Researcher: The target is a translation factor: MSFLKRLFRRSGEIASKKPVGKFKVDSVLDDGAISGEVLDGIIYSGYKLKPKGKKIVVPIMKIMRGKEEIEFAIEYDRVILLPEDKLKVEEGEILEVYAS

The starting antibody Fv, numbered sequentially along each chain, is: VH: EVQLQESGPSLVKPSQTLSLTCSVTGDSVTRQAWSWIRKFPGNKLEYMGYILPSGSTYYHPSLKSRISITRDTSKNQYYLQLNSVTTEDTATYYCASLLLNVWGAGTTVTVSS VL: DIVLTQSPATLSVTPGDSVSLSCRASQSVEKKLHWYQQKSHESPRLLIKYISKLASGIPSRFSGSGSGTDFTLSINSVETEDFGMYFCQQFTITSMTFGGGTKLEIK

Structure prediction before any mutation:
């Protein structure tokens, strides 16, 4: 039971049923980090990324602006998101962001 | 929908600590960042600081030596403490969301002997 | 710190007039420039976010424009309910500041 809950992708339905932000992917780095731009809302560390049309929701472990770790990003910020697990995403894709 | 309500004393003596509470309803106090703002007599607004979901804080440099923002998850509240107040701290104090799209009603605090 | 300078400090108008309020930033705010209204005995209310995006529930007679460091809030055909204080506000990653405000009052 508890082991299966940890394998569950921390569905956005636990925290929120609606996205609180949008992120446009510019590039995906070798380590699974995702470079891009915040299109809408506020993204905090610990919020979750969800590719549209997929059930997978992955926590954001760090937000980087250049070499500086930052704790939130807002519309017009260009940042690198470090997800907990690699996401299968493409350049130009718009990811939904959900609260923890 | 998120709602915010300030509470605390309306009168504080110089050199004391001003302590205010913001009660949050409609969201968890740990899910997003929350701010304190004040408006002085003369209609000047000052962004005092915020607390993030991580618990990390930001304080305006002019207040950094005197200000503390904390929270209590079990009560769904966050707090402002401002030490060593003077009459120049007389203001209406507001709690608000990080980007200031949701505001409390405000509470007026007078610092006077 | 990024300083926001609003002008004029006071603007006296008759209902029905169209007006423009200025906000100038000491440096780039990276499009993160917002406008608030505060009427007597009320909390501030968000009008415009990110230069020109109308906030939810705000009448279309309000609009925002500008770029770089020069920004404008426009009110087309001022209504009696519009009198009060108007503040610009910026929120870059390194600072959060308010302008000094413009008082819109009945002539």
């Amino acid at each position: 039971m508890s082991f299966l809950k940890r394998l569950f992708r921390r569905s956005g339905e636990i925290a929120s049923k609606k996205p609180v932000g949008k992120f446009k992917v510019d590039s995906v780095l070798d380590d699974g980090a995702i470079s891009g731009e915040v299109l809408d809302g506020i993204i905090y560390s610990g919020y979750k990324l969800k590719p549209k049309g997929k059930k997978i929701v992955v926590p954001i472990m760090k937000i980087m602006r250049g070499k500086e770790e930052i704790e939130f990003a807002i519309e017009y910020d260009r940042v690198i998101l470090l997800p907990e697990d690699k996401l299968k995403v493409e350049e130009g894709e718009i990811l939904e962001v959900y609260a923890s | 929908e998120v709602q915010l309500q300030e509470s605390g004393p309306s009168l504080v003596k110089p050199s004391q600590t001003l302590s205010l509470t913001c009660s949050v309803t409609g969201d968890s106090v740990t899910r997003q960042a929350w701010s304190w703002i004040r408006k002085f007599p003369g209609n000047k607004l000052e962004y005092m600081g915020y607390i993030l979901p991580s618990g990390s804080t930001y304080y305006h440099p002019s207040l950094k030596s005197r200000i503390s923002i904390t929270r209590d998850t079990s009560k769904n509240q966050y707090y402002l403490q401002l030490n060593s107040v003077t009459t120049e701290d007389t203001a209406t104090y507001y709690c608000a969301s990080l980007l200031l799209n949701v505001w409390g009603a405000g509470t007026t605090v007078t610092v006077s002997s | 710190d990024i300083v926001l300078t609003q002008s004029p400090a006071t603007l006296s108008v008759t209902p029905g007039d169209s007006v423009s309020l200025s906000c100038r930033a000491s440096q780039s705010v990276e499009k993160k420039l917002h406008w608030y209204q505060q009427k007597s005995h009320e909390s501030p209310r968000l009008l415009i976010k990110y230069i020109s995006k109308l906030a939810s529930g705000i009448p279309s007679r309000f609009s925002g424009s500008g770029s770089g460091t020069d920004f404008t809030l426009s009110i087309n055909s001022v209504e009696t309910e519009d009198f009060g204080m108007y503040f610009c506000q910026q929120f870059t990653i390194t600072s959060m500041t308010f302008g000094g405000g413009t008082k819109l009052e009945i002539k």

Modeller: All structures and outcomes here are computed predictions, plausible but unconfirmed by measurement.

Researcher: How do heavy Arg31 to Tyr, heavy Tyr50 to His, light Glu30 to Asp and light Tyr50 to Glu look for binding?

Modeller: Poor; predicted binding deteriorates sharply. No reliable pose emerges. Light Tyr50, in CDR-L2, originally lies against target Glu75 and Tyr76, so a glutamate there may be repelled.

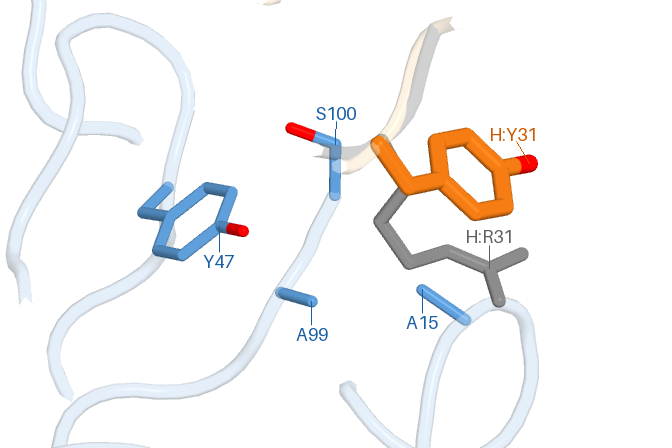
Heavy Arg31 to Tyr is overlaid on the earlier pose (old side chain gray, new orange), with target Ala15, Tyr47 and Ala99 in blue. Only one of the repeated predictions is pictured each time, with dashes for its possible hydrogen bonds; some don't hold up in repeat predictions, and the text doesn't count them.

Researcher: Where does the variant with heavy Arg31 to Gln, heavy Leu52 to Gly, light Phe91 to Met and light Ile93 to Tyr land relative to the running best?

Modeller: Below it, in the predictions. Heavy Leu52 in CDR-H2 and light Phe91 in CDR-L3 both cover target Phe72, and neither replacement does. The pose shifts, and heavy Leu98 leaves that ring too. This probably outweighs gains such as light Tyr93 reaching target Ile70.

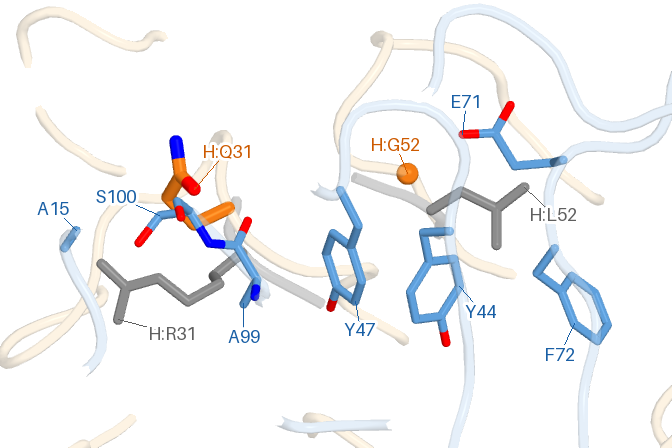
Heavy Arg31 to Gln and Leu52 to Gly appear with target Tyr47, Glu71 and Phe72.

Researcher: Do heavy Ala33 to Gly and light Lys32 to His strengthen the binder's hold?

Modeller: Yes, modelled binding strengthens, and both carry forward. In CDR-H1, heavy Gly33 gives up packing against target Tyr44 but keeps the backbone hydrogen bond. In CDR-L1, light His32 stays against target Ile74 and trades a salt bridge with target Asp77 for a hydrogen bond to target Glu75's backbone. That may seat the loop better, though neither substitution is tested alone.

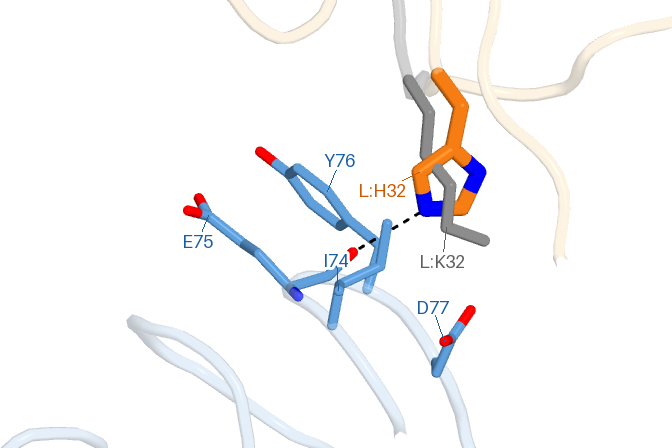
Light Lys32 to His appears with target Ile74, Glu75 and Asp77.

Researcher: What's the binding verdict on light Tyr50 to Lys and light Lys53 to Tyr?

Modeller: Unfavorable: weaker predicted binding. This CDR-L2 swap removes light Lys53's salt bridge to target Glu75, while light Lys49 takes it over and light Lys50 pairs with target Asp77. However, light His32 loses its bond to the target backbone and light Lys31 leaves target Tyr76. The new charge pairs apparently cannot compensate.

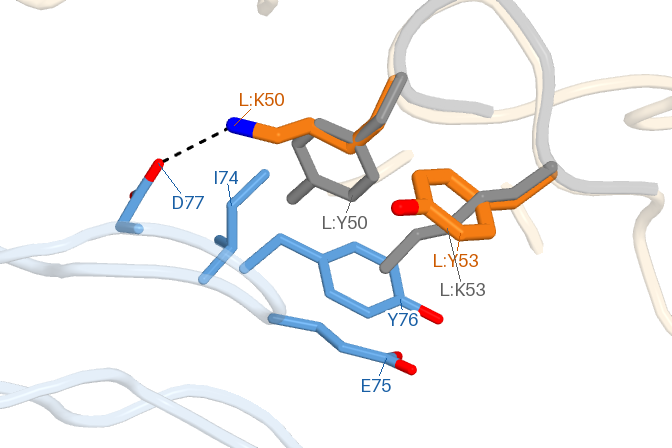
Light Tyr50 to Lys and Lys53 to Tyr appear with target Glu75, Tyr76 and Asp77, the old binder overlaid on the new pose.

Researcher: How do heavy Ser54 to Pro and light Tyr50 to Gln look?

Modeller: Poor; computed binding falls steeply. Light Gln50 bonds to target Glu75's backbone, while light His32 switches from there to target Asp77. The tyrosine's packing against target Glu75 disappears. Heavy Ser54 only grazes target Glu71 here, so proline forfeits little contact, but it may strain CDR-H2.

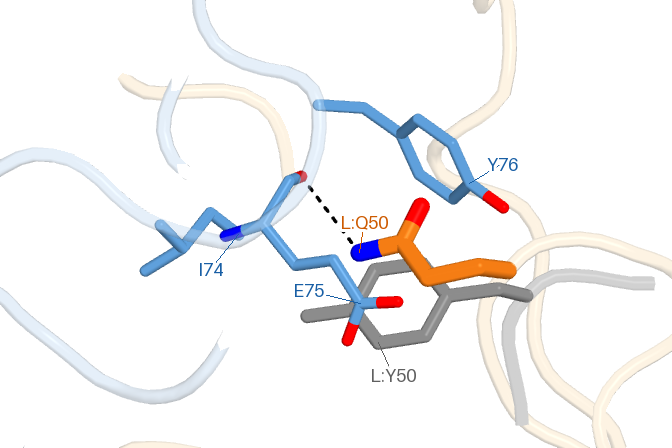
Light Tyr50 to Gln appears with target Ile74, Glu75 and Tyr76.

Researcher: Where does the variant with heavy Tyr50 to Ile, heavy Ser56 to Arg, heavy Leu99 to Pro and light Phe91 to His land?

Modeller: Far below the running best, as modelled. Target Phe72 loses two aromatic partners, heavy Tyr50 and light Phe91. In CDR-H3, heavy Pro99 still reaches target Ile42 but not Ile74. Heavy Arg56 gains a salt bridge to target Glu71, seemingly too little to offset the lost hydrophobic packing.

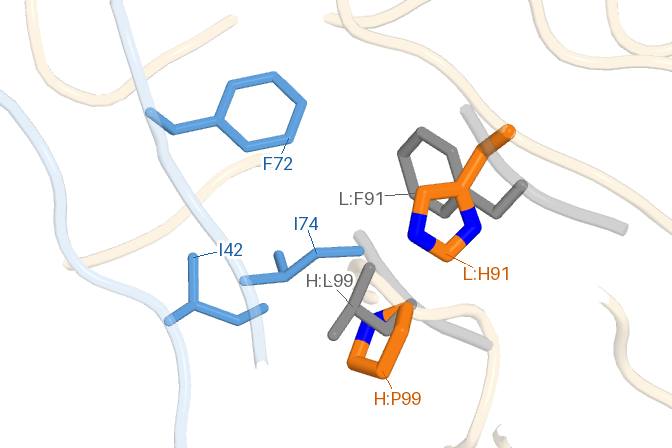
Light Phe91 to His and heavy Leu99 to Pro appear with target Ile42, Phe72 and Ile74.

Researcher: Do heavy Leu52 to Pro, heavy Ser56 to Asp, light Tyr50 to Glu and light Ile93 to Phe strengthen the hold?

Modeller: No, predicted binding gets much weaker. The pose is uncertain, but acids replace residues touching target Glu71 and Glu75, so repulsion is plausible.

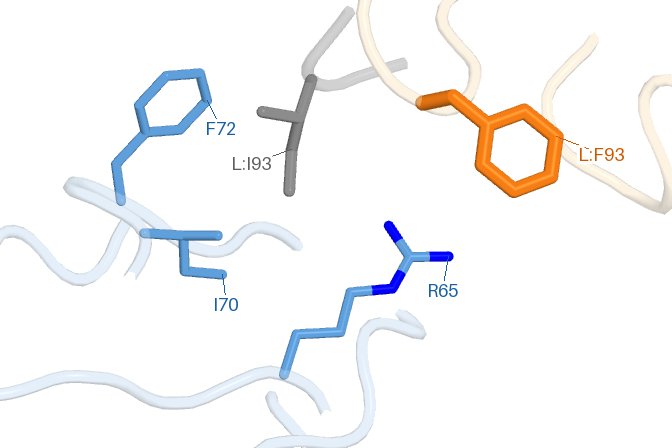
Light Ile93 to Phe is overlaid on the earlier pose with target Arg65, Ile70 and Phe72.

Researcher: What's the verdict on heavy Tyr58 to Leu, light Ile51 to Val, light Thr92 to Asn and light Ile93 to Gln?

Modeller: Favorable: stronger predicted binding, and all four are kept. In CDR-L3, light Ile93 simply rests against target Arg65 and Ile70. Glutamine keeps the Ile70 contact, packs against target Phe72, and hydrogen bonds to the target's Arg65, Asp77 and Phe72 backbone. An amide both donates and accepts hydrogen bonds, which suits this mixed patch. The other three make little or no contact, so glutamine is the likeliest contributor, though it is not isolated.

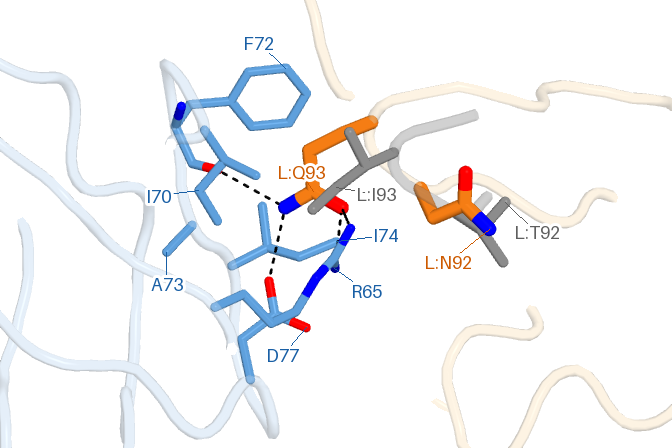
Light Ile93 to Gln and Thr92 to Asn appear with target Arg65, Phe72 and Asp77.

Researcher: How do heavy Tyr50 to Leu, heavy Pro53 to Arg, heavy Ser54 to Ala and light Phe91 to Leu look?

Modeller: Poor; expected binding deteriorates greatly. No dependable pose shows the new contacts. The variant removes both rings against target Phe72, the proline against target Tyr44 and a hydroxyl bonded to target Glu71, any of which could matter.

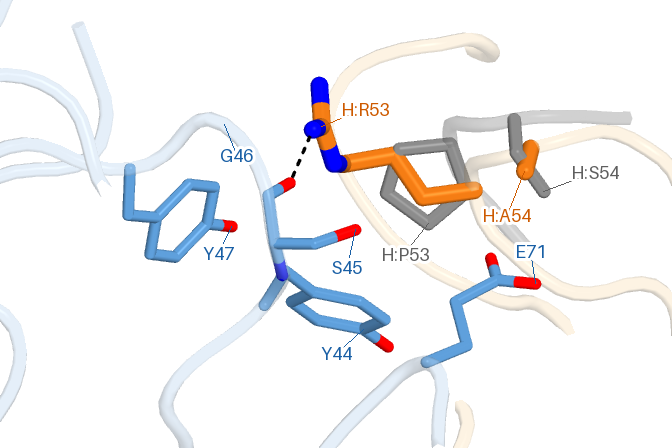
Heavy Pro53 to Arg and Ser54 to Ala appear with target Tyr44, Tyr47 and Glu71.

Researcher: Where does the variant with heavy Arg31 to Ser, heavy Pro53 to Thr, heavy Ser56 to Leu and heavy Leu98 to Tyr land?

Modeller: It is predicted far below the running best, with its placement unresolved. Heavy Leu98 in CDR-H3 touches both target Tyr44 and Phe72, where tyrosine may be too bulky. Leucine also cannot reproduce heavy Ser56's hydrogen bond to target Glu71.

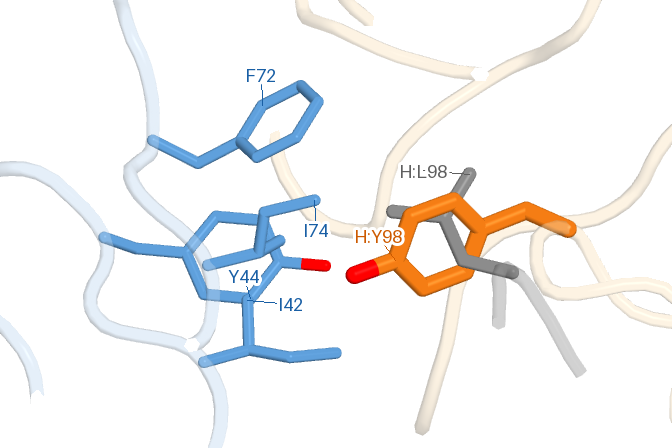
Heavy Leu98 to Tyr appears with target Ile42, Tyr44 and Phe72.

Researcher: Do heavy Arg31 to Leu, heavy Gly33 to Ser, heavy Ser54 to Thr and light Phe91 to Ile strengthen the hold?

Modeller: No, modelled binding weakens. Heavy Leu31 keeps the backbone bond to target Tyr47 but loses target Ala99 and Ser100. Heavy Thr54 touches target Phe3 instead of bonding to Glu71, and light Ile91 reaches target Ile74 but not Phe72. Heavy Ser33 still bonds to target Tyr44, though heavy Leu98 leaves it. These losses probably add up.

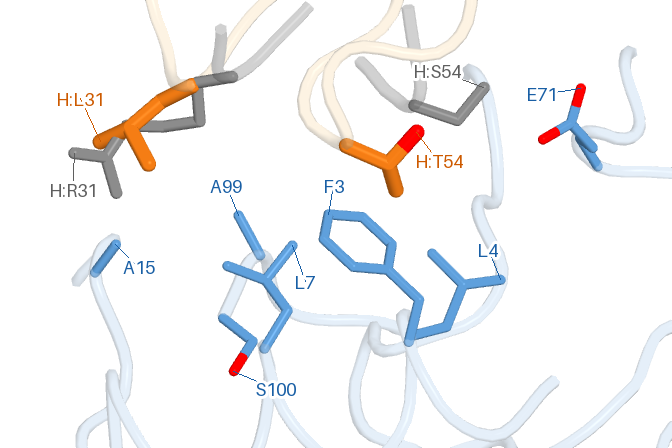
Heavy Arg31 to Leu and Ser54 to Thr appear with target Phe3, Glu71 and Ala99.

Researcher: What's the verdict on heavy Leu98 to Lys and light Tyr50 to Ile?

Modeller: Unfavorable: much weaker predicted binding. No trustworthy pose is available, but lysine could bury a charge by target Tyr44 and Phe72, while isoleucine lacks the flat ring that lies against target Glu75 and Tyr76.

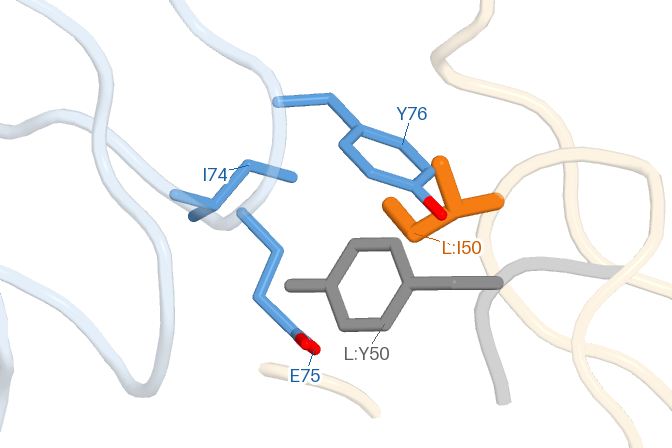
Light Tyr50 to Ile appears with target Ile74, Glu75 and Tyr76.

Researcher: How do heavy Pro53 to Ile, heavy Ser56 to Gly, heavy Leu98 to Ser and light Phe91 to Arg look?

Modeller: Poor; computed binding drops sharply. Heavy Ser98 and light Arg91 both lose target Phe72 and only brush target Tyr44 and Ile74, respectively, suggesting that polar side chains fit this patch badly. Heavy Gly56 loses the bond to target Glu71, although heavy Ile53 adds contact with target Tyr47.

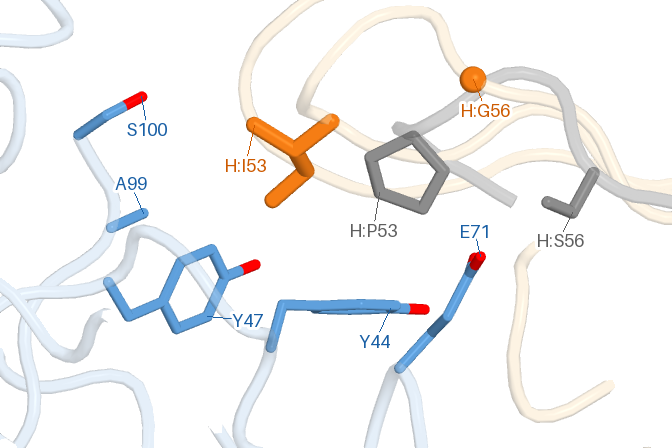
Heavy Pro53 to Ile and Ser56 to Gly appear with target Tyr44, Tyr47 and Glu71.

Researcher: Where does the variant with light His32 to Pro and light Phe91 to His land?

Modeller: Below the running best, by prediction. Both new residues scarcely reach target Ile74. Light Phe91's contact with target Phe72 goes, as does light His32's bond to target Glu75's backbone, likely loosening the light chain's grip.

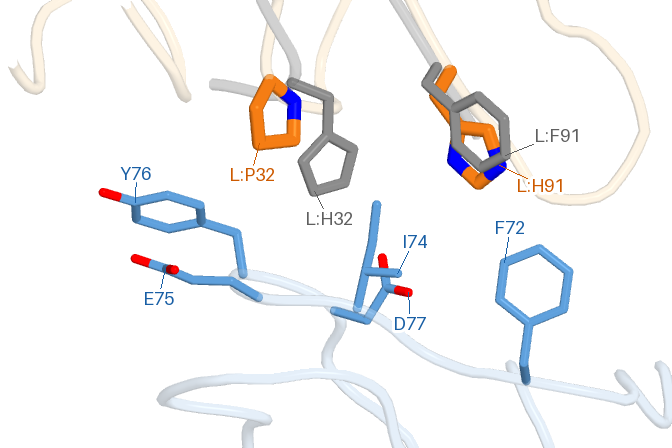
Light His32 to Pro and Phe91 to His appear with target Phe72, Ile74 and Glu75.

Researcher: Do light Glu30 to Gly, light Ser52 to Asn, light Thr94 to Asp and light Met96 to Ser strengthen the hold?

Modeller: Yes, predicted binding strengthens, and all four carry forward. None of the replaced residues touches the target consistently, and of the new ones only light Asp94 in CDR-L3 does, forming a salt bridge with target Arg65. That attraction may outweigh repulsion from nearby target Glu68, though the other substitutions could help indirectly.

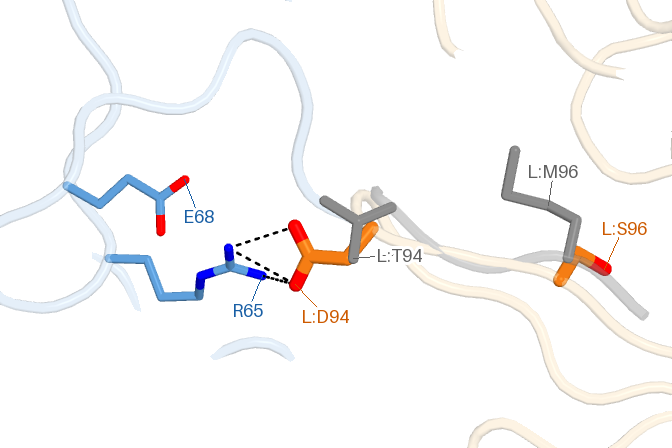
Light Thr94 to Asp and Met96 to Ser appear with target Arg65 and Glu68.

Researcher: Which design is best overall?

Modeller: This last variant, predicted to bind far better than the start: VH: EVQLQESGPSLVKPSQTLSLTCSVTGDSVTRQGWSWIRKFPGNKLEYMGYILPSGSTLYHPSLKSRISITRDTSKNQYYLQLNSVTTEDTATYYCASLLLNVWGAGTTVTVSS VL: DIVLTQSPATLSVTPGDSVSLSCRASQSVGKHLHWYQQKSHESPRLLIKYVNKLASGIPSRFSGSGSGTDFTLSINSVETEDFGMYFCQQFNQDSSTFGGGTKLEIK

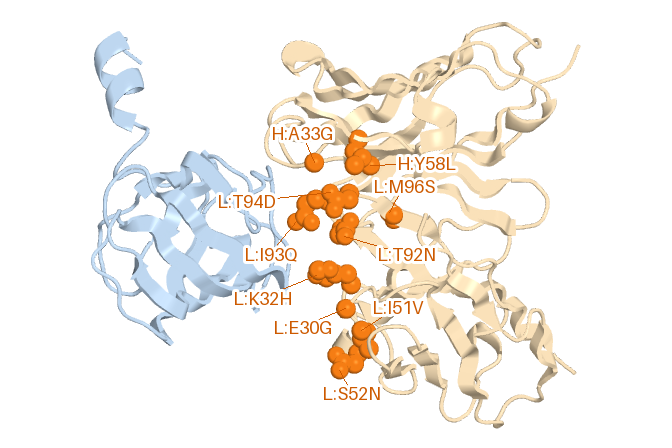
The final complex shows the target in pale blue, the binder in pale orange and side chains differing from the start as orange spheres.

Researcher: What does this target want from a binder?

Modeller: The predictions favor hydrophobic cover over target Ile42, Tyr44, Phe72 and Ile74, supplied by aromatic heavy Tyr50 and light Phe91 and aliphatic heavy Leu52, Pro53, Leu98 and Leu99. Light Tyr50 adds a ring against target Glu75 and Tyr76.

Around that core, they favor matched polar partners: small hydroxyls at heavy Ser54 and Ser56 for target Glu71, light His32 and Lys53 for target Glu75, an amide at light Gln93 for target Arg65 and Asp77, and an acid at light Asp94 for that same arginine. Heavy Arg31 and Gly33 provide backbone bonds to target Tyr47 and Tyr44.

They disfavor uncovering target Phe72, placing acids beside target Glu71 or Glu75, adding prolines to contact loops, and trading packing for salt bridges. Since every variant combines substitutions, each single-position preference remains an inference.